# Heavy- and Light-Chain Mutations in an Antibody Fv against Glyoxylate Reductase

The target was glyoxylate reductase from Halobacteria; the binder was an antibody Fv with a heavy chain (HC) and a light chain (LC), each numbered sequentially from its first residue.

Target sequence: MRVLVTDPIADAGIERLRAAGHEVVTAYDAAGTALLDAVADADGLIVRSGTDVTEELFAAAPDLQIVGRAGIGVDNIDIDAATDHGVIVANAPEGTSAQLPNTPLE

Starting design: VH: EVQLLQSGAELVRPGALVKLSCKASGFSITKLIIHWVKQRPEQGLEWFGWIFPAIGETIYDPKFQGKASITADTSSNTAYLQLSSLTSEDTAVYYCAGSKKLYSPLHYWGQGTSVTVSS VL: DVLMTQTPLSLPVSLGDQASISCRSSQSLLLSKDNHILEWYLQKPGQSPKLLIYKASNRASGVPDRFSGSGSGTDFTLKISRVEAEDLGVYYCFQGLYYPNTFGGGTKLEIK

Backbone model:
Amino acid sequence: MRVLVTDPIADAGIERLRAAGHEVVTAYDAAGTALLDAVADADGLIVRSGTDVTEELFAAAPDLQIVGRAGIGVDNIDIDAATDHGVIVANAPEGTSAQLPNTPLE
Amino acid sequence: EVQLLQSGAELVRPGALVKLSCKASGFSITKLIIHWVKQRPEQGLEWFGWIFPAIGETIYDPKFQGKASITADTSSNTAYLQLSSLTSEDTAVYYCAGSKKLYSPLHYWGQGTSVTVSS
Amino acid sequence: DVLMTQTPLSLPVSLGDQASISCRSSQSLLLSKDNHILEWYLQKPGQSPKLLIYKASNRASGVPDRFSGSGSGTDFTLKISRVEAEDLGVYYCFQGLYYPNTFGGGTKLEIK
Repeated sequence: MRVLVTDPIADAGIERLRAAGHEVVTAYDAAGTALLDAVADADGLIVRSGTDVTEELFAAAPDLQIVGRAGIGVDNIDIDAATDHGVIVANAPEGTSAQLPNTPLE
Repeated sequence: EVQLLQSGAELVRPGALVKLSCKASGFSITKLIIHWVKQRPEQGLEWFGWIFPAIGETIYDPKFQGKASITADTSSNTAYLQLSSLTSEDTAVYYCAGSKKLYSPLHYWGQGTSVTVSS
Repeated sequence: DVLMTQTPLSLPVSLGDQASISCRSSQSLLLSKDNHILEWYLQKPGQSPKLLIYKASNRASGVPDRFSGSGSGTDFTLKISRVEAEDLGVYYCFQGLYYPNTFGGGTKLEIK
């Protein structure tokens, strides 16, 4: 799975994704058109609070299956738009558990 | 040329166990949701579950829970269907089919695997 | 379980006829807005099913424009404007919104 990470997360999280066999791409400064371009071929997206996940983003990412939100809350993710586009949204607490998922979701 | 290639026909006895395979070629199965569909002789299609290999989640039709076990091995790019405690009711062609994401259609279909349960 | 009722069960036609197949679901298949998770598949003799229509009305890639899907809520229709020999087989509607996902019982399109 090709996973785009747009907000910084712990290195251990990125290493777990790669160990699970995912291709991890980071784009911490991506915004606007650059974000839409970066997400266009992503299968998974990892965000924290710094990236708004909007209807426009979902429309630009036809292959996107999963959005993972590192940290508490999903206020920056349009859940209705995610449902309309068949995208799973998952949320996990940050940085405190040896049980962090090997993938960006649940 | 993306393909789902299924294992060969099975002739088995009642009470036996069989494991069918569905190998993706041309792309990773972590880009798919793999569905399993049963078709008894001269009957219609019956969906009975899927696996989402990227996250390892499965959904079953309750009627097939305990009968069917759906798994995937991402390292071999293969999904599996195991059928246990076989009876004549399990005689059917079993298809695997791939969708790209939730609520997406079954765009890719394997050729089907015939399972015949005979005494 | 969402019951998918297809009519007719058998549809004899002459080549060049218009054909119409009905699918009715026991629950609305609307996900959101106008997005209905209702599909049509054709299974030709000895072959795997093939996607024809998704989201009630969208033709899959490579499907001829003589095929059209319509309907909303619980009532859906597949039409073939001019039946050709390659169109013969069994047509299934399918709902992918509720678990278990369910197929209709099938409609066999055959020559009179």

Both the structures and the effects on binding reported here were computed from models, and no experiment has yet tested them.

## CDR-H3 and CDR-H1 at the target's 62–66 and 83–88 segments

Step 1 combined HC K100P and HC Y103H, both in CDR-H3. In the starting design, the first baseline, the backbone of HC Lys100 hydrogen-bonded to target Gln65, while HC Tyr103 made only slight contact with target Thr83 and Gly86. Relative to the baseline, predicted binding deteriorated, and the baseline was kept. Neither new residue could be placed with confidence. Proline's rigid backbone may have disturbed the loop, but the two mutations were not separated.

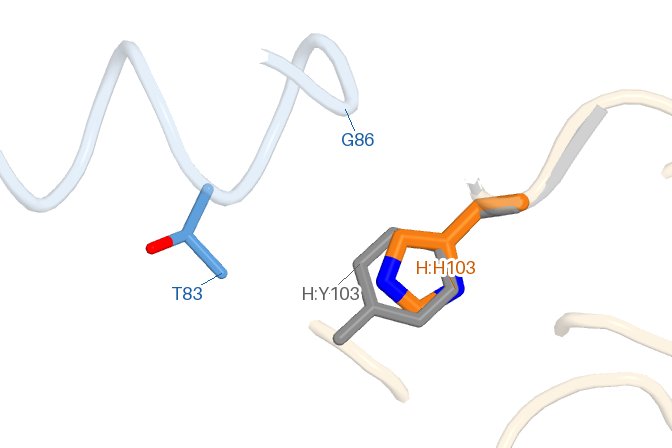
HC Y103H near target Thr83 and Gly86, laid onto the earlier design's pose, with the old side chain in gray, the new one in orange and the target in blue. In every panel, a dashed line is a polar contact in that particular model; a bond that most other predictions lack is treated as absent in the text.

Step 2 combined HC I33F in CDR-H1 with HC Y103W in CDR-H3. HC Ile33 had no steady target contact, and HC Tyr103 had only its slight ones. Owing to this pair, the modelled complex strengthened greatly, and the double mutant became the baseline. HC Phe33 now packed on target Ile88. The HC Trp103 side chain hydrogen-bonded to the backbone of target Thr83 and packed on target Asn102 and Pro104, while HC Ile55 gained packing on target Ile66. Larger aromatic surfaces probably helped, though the share of each mutation is unknown.

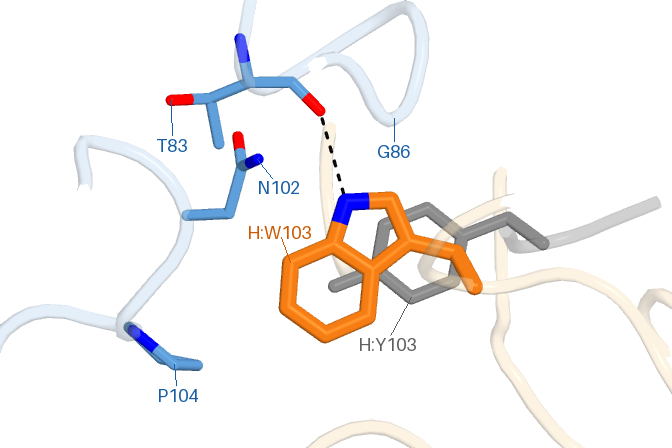
HC Y103W with target Thr83, Gly86, Asn102 and Pro104.

Step 3 tested HC K101N in CDR-H3. The side chain of HC Lys101 hydrogen-bonded to the backbone of target Pro62, Leu64 and His85, and it packed on target Gly86. Predicted affinity was greatly diminished versus the baseline, which was retained. The asparagine had no reliable modelled position. It is polar but shorter than lysine and uncharged, so it probably could not replace all of those contacts.

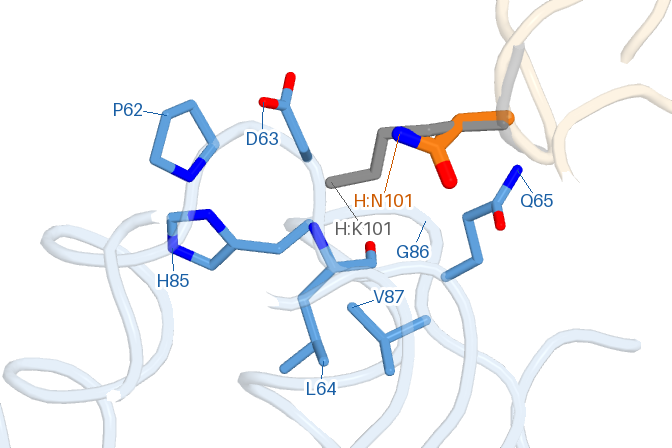
HC K101N, laid onto the earlier design's pose, among target residues Pro62 to Gln65 and His85 to Val87.

Step 4 tested HC K101L at the same position, replacing the same lysine contacts. With leucine in the binder, predicted affinity for the target fell sharply, and the baseline stood. Again the new side chain could not be placed confidently. Leucine has length but no polar group, so it presumably left the target's backbone groups without their hydrogen-bonding partner.

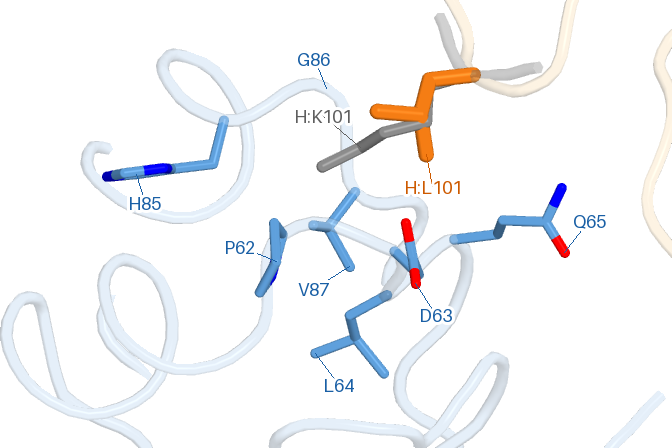
HC K101L, laid onto the earlier design's pose, among target residues Pro62 to Gln65 and His85 to Val87.

Step 5 tested HC K100R in CDR-H3, where HC Lys100 touched the target through its backbone hydrogen bond to Gln65. In the K100R variant, the binder's predicted hold on the target was stronger, and arginine entered the baseline. HC Arg100 kept the backbone bond and added a salt bridge with target Asp63; HC Trp103 also packed on target Thr103. The new charge pairing is a likely source of the gain.

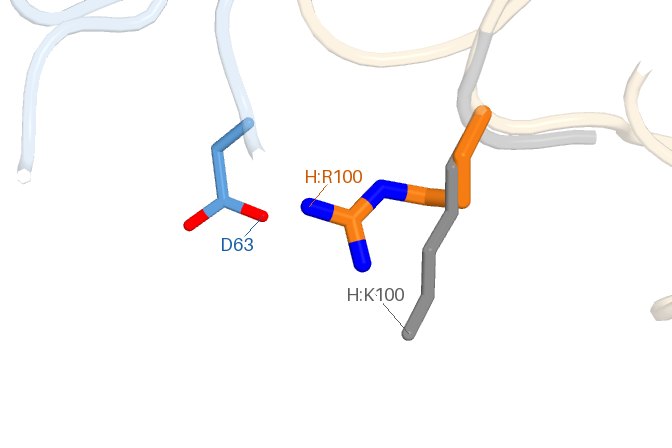
HC K100R with target Asp63.

## CDR-H1 and CDR-H2 at Asp43, Ile66 and Ile88

Step 6 combined HC K31L in CDR-H1 with HC F52S in CDR-H2. HC Lys31 packed on and formed a salt bridge with target Asp43, and its backbone hydrogen-bonded to target Gln65; HC Phe52 packed on target Gln65 and Ile88. Relative to the baseline, this pair was predicted to bind worse and was not carried forward. HC Leu31 kept the backbone bond and packed on target Met1 and Asp43, but the salt bridge was gone. HC Ser52 had no steady contact, and HC Thr30 lost its packing on target His22. Lost charge pairing and lost aromatic surface may both have contributed.

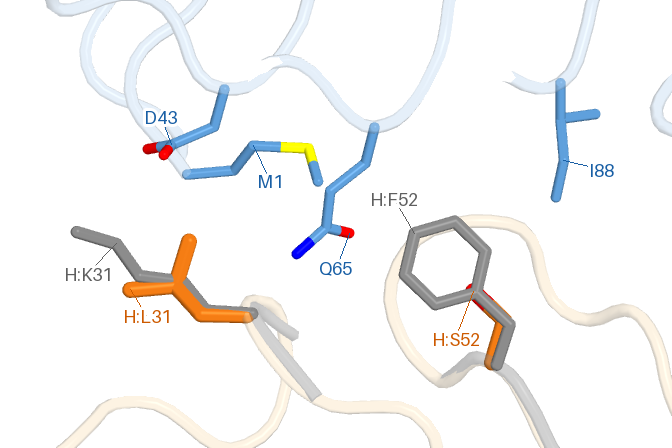
HC K31L and F52S with target Met1, Asp43, Gln65 and Ile88.

Step 7 combined HC I55L in CDR-H2 with HC R100H in CDR-H3. HC Ile55 packed on target Ile66, and HC Arg100 held its salt bridge with target Asp63 and its backbone bond to target Gln65. Owing to the two mutations, the modelled complex weakened greatly, and the baseline remained. HC Leu55 packed on both target Ile66 and Ile88, whereas HC His100 kept only the backbone bond. Packing by HC Thr30 on target His22 and by HC Trp103 on target Thr103 also disappeared. Loss of arginine's charge pairing is a plausible cause, but the pair was not separated.

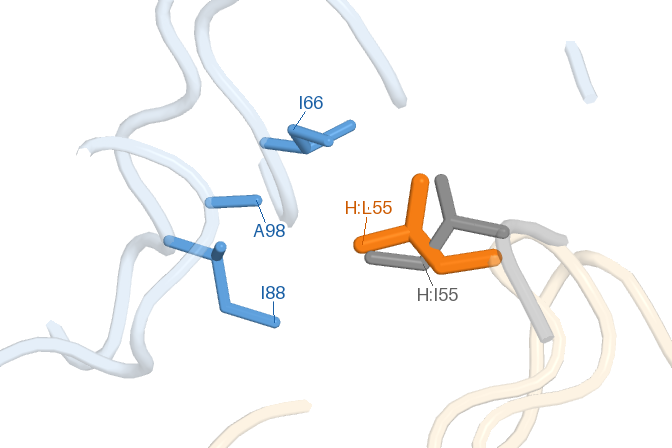
HC I55L with target Ile66, Ile88 and Ala98.

## The light chain and its CDR-H3 neighbors

Step 8 combined HC L102P in CDR-H3 with LC Y99F in CDR-L3. HC Leu102 packed on target Gly86 and Ile88; LC Tyr99 lightly touched target Leu100, Leu105 and Glu106. Predicted affinity was much lower than the baseline's, and neither mutation was kept. HC Pro102 retained both packing contacts, and HC Trp103 gained packing on target Thr83, but LC Phe99 had no steady contact. These changes do not clearly account for so large a drop.

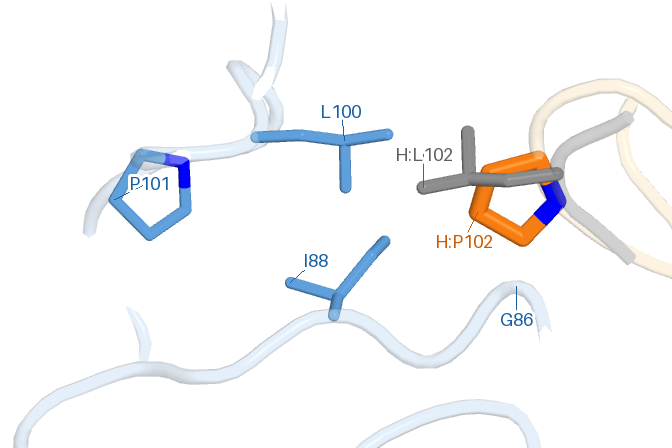
HC L102P with target Gly86, Ile88, Leu100 and Pro101.

Step 9 combined LC L31V in CDR-L1 with LC Y99R in CDR-L3. LC Leu31 lightly touched target Thr83 and Asp84, and LC Tyr99 had the same slight contacts as before. With both changes in the binder, predicted affinity for the target fell steeply, and the baseline was kept. LC Val31 matched leucine's contacts, and LC Arg99 packed on target Leu105. HC Trp103 packed on target Thr83 but lost its hydrogen bond to that residue's backbone. That loss may matter, although its link to either mutation is uncertain.

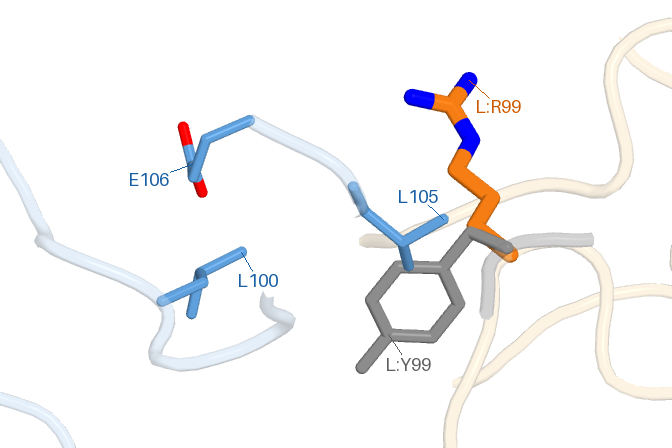
LC Y99R with target Leu100, Leu105 and Glu106.

Step 10 tested LC L97F in CDR-L3, where LC Leu97 brushed target Pro104. In this variant, the binder's predicted hold on the target was about unchanged, and the mutation was not carried forward. LC Phe97 packed on target Pro104, and LC Leu31 packed on target Asp84. The larger ring gained contact without a clear predicted benefit.

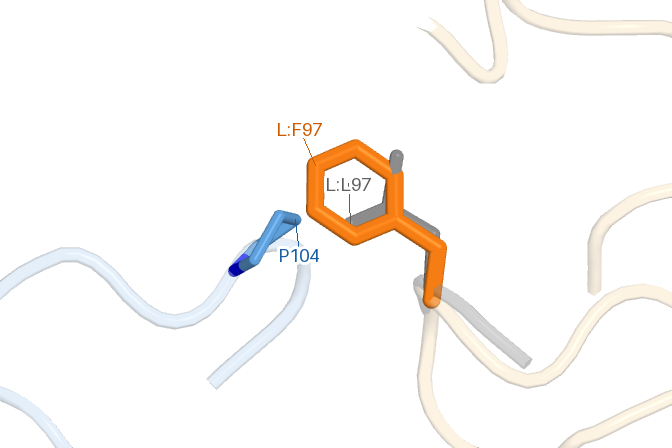
LC L97F with target Pro104, tested alone.

Step 11 paired LC L97F with HC S99M in CDR-H3. HC Ser99 had no steady target contact, and LC Leu97 had only its light touch on target Pro104. Relative to the baseline, predicted binding improved, and both mutations were carried forward. Neither HC Met99 nor LC Phe97 made a steady contact, though LC Leu31 packed on target Asp84. Because L97F alone was roughly neutral, the gain points to S99M or to the combination; the contacts do not explain it.

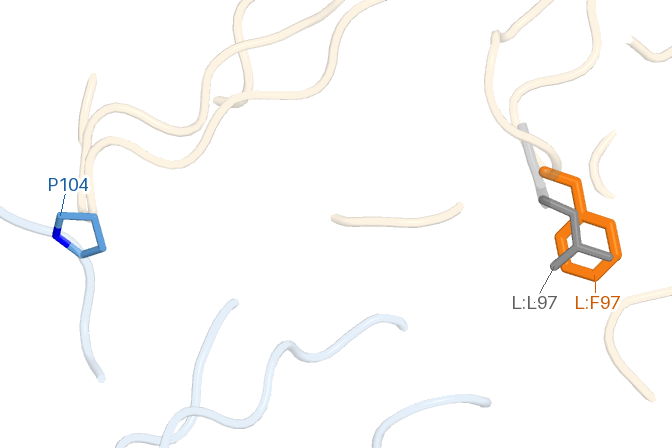
LC L97F with target Pro104, in the variant that also carries HC S99M.

## CDR-H1, CDR-H2 and CDR-H3 around Met1, Asp43 and Thr83

Step 12 combined HC T30Y in CDR-H1 with HC G56E in CDR-H2. The HC Thr30 side chain hydrogen-bonded to the backbone of target Met1 and packed on target His22; HC Gly56 had no steady contact. Owing to this pair, the modelled complex weakened, and the baseline stood. HC Tyr30 still packed on target His22 but hydrogen-bonded to the backbone of target Ala20 instead, while HC Glu56 remained without contact. HC Lys31 lost packing on target Met1, despite new contacts from HC Ile55 to target Ile88 and from the LC Phe97 backbone to target Asn102. The bulkier tyrosine may have displaced the Met1 contacts.

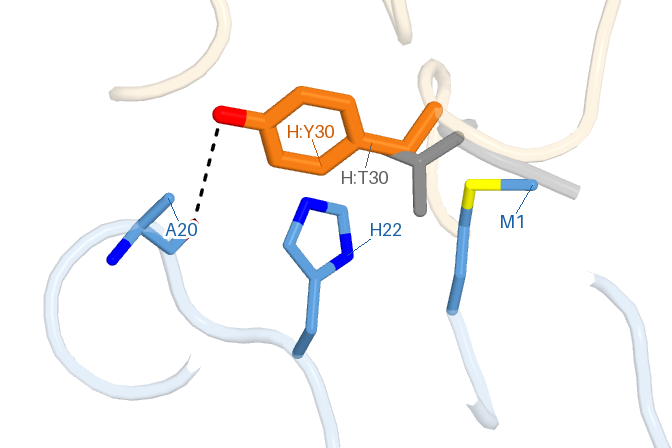
HC T30Y with target Met1, Ala20 and His22.

Step 13 combined HC M99S and HC W103F in CDR-H3. HC Met99 had no steady contact, while HC Trp103 hydrogen-bonded through its side chain to the backbone of target Thr83 and packed on target Gly86. Predicted affinity was diminished versus the baseline, which was retained. HC Ser99 made no contact, and HC Phe103 only grazed target Thr83, Gly86 and Asn102, although HC Leu102 gained a backbone-to-backbone hydrogen bond with target Gly86. Phenylalanine's side chain cannot hydrogen-bond as tryptophan's did, a probable part of the loss.

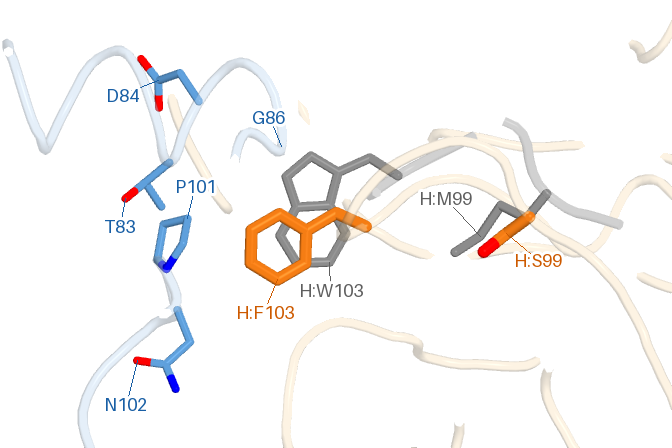
HC W103F and M99S with target Thr83, Asp84, Gly86, Pro101 and Asn102.

Step 14 tested HC K31R in CDR-H1. HC Lys31 packed on target Met1 and Asp43, formed a salt bridge with Asp43 and hydrogen-bonded through its backbone to target Gln65. With arginine in the binder, predicted affinity for the target rose, and the mutation joined the baseline. HC Arg31 kept all of these contacts and also packed on target Arg2, and HC Phe52 gained packing on target Met1. Arginine's larger side chain probably helped, even with its like charge close to target Arg2.

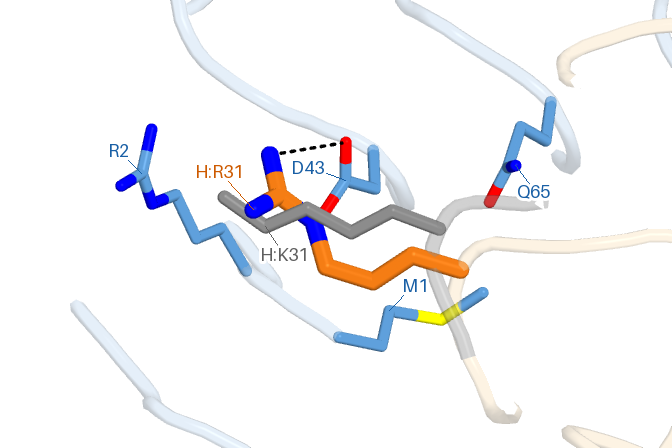
HC K31R with target Met1, Arg2, Asp43 and Gln65.

Step 15 combined HC R100K and HC W103Y in CDR-H3. HC Arg100 now formed a salt bridge with target Asp43, packed on target Asp63 and kept its backbone bond to target Gln65. The HC Trp103 side chain hydrogen-bonded to the backbone of target Thr83 and packed on target Gly86, Asn102 and Pro104. In this variant, the binder's predicted hold on the target was weaker, and the baseline was kept. HC Lys100 retained only the backbone bond, HC Tyr103 only the packing on target Gly86, and HC Glu57 lost packing on target Leu100. Tyrosine's smaller ring probably covered less of the target.

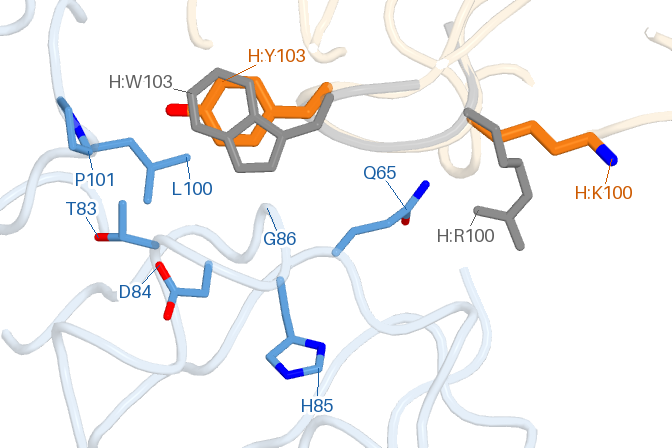
HC W103Y and R100K with target Gln65, Thr83 to Gly86, Leu100 and Pro101.

The overall best design was therefore the Step 14 variant, predicted to bind far better than the starting design.

Final design: VH: EVQLLQSGAELVRPGALVKLSCKASGFSITRLFIHWVKQRPEQGLEWFGWIFPAIGETIYDPKFQGKASITADTSSNTAYLQLSSLTSEDTAVYYCAGMRKLWSPLHYWGQGTSVTVSS VL: DVLMTQTPLSLPVSLGDQASISCRSSQSLLLSKDNHILEWYLQKPGQSPKLLIYKASNRASGVPDRFSGSGSGTDFTLKISRVEAEDLGVYYCFQGFYYPNTFGGGTKLEIK

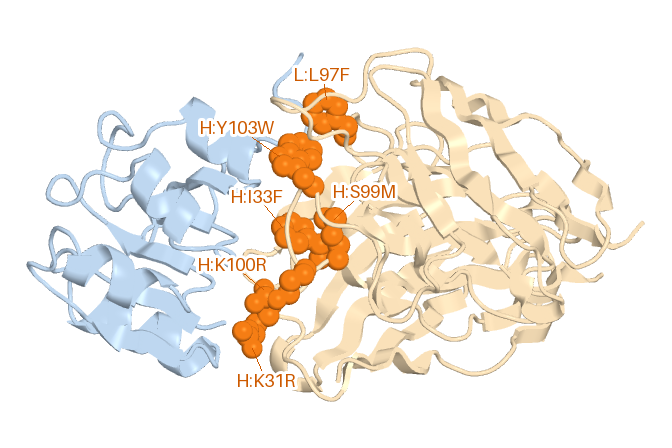
The whole final complex, with the target in pale blue, the binder in pale orange and the side chains that differ from the start as orange spheres.

## What this target wants from a binder

The predictions favor a heavy-chain-led interface. The clearest requirement is lysine at HC 101, long and polar enough to reach the target backbone at Pro62, Leu64 and His85; asparagine and leucine each failed there alone in the models. Arginine is favored at HC 100 and HC 31, near target Asp63 and Asp43, since each lysine-to-arginine change helped by itself.

At HC 103, tryptophan is favored for its broad aromatic surface and its hydrogen bond to the Thr83 backbone. Histidine, phenylalanine and tyrosine all accompanied predicted losses, but always alongside another mutation. Paired tests likewise suggest, less firmly, keeping aromatic residues at HC 33 and HC 52, threonine at HC 30 and leucine at HC 102.

On the light chain, tyrosine at LC 99 is the cautious choice, while phenylalanine at LC 97 looked neutral alone. Methionine at HC 99 accompanied a gain without touching the target, so its role remains open. What the predictions most clearly advise against is shortening HC Lys101 or removing its polar group.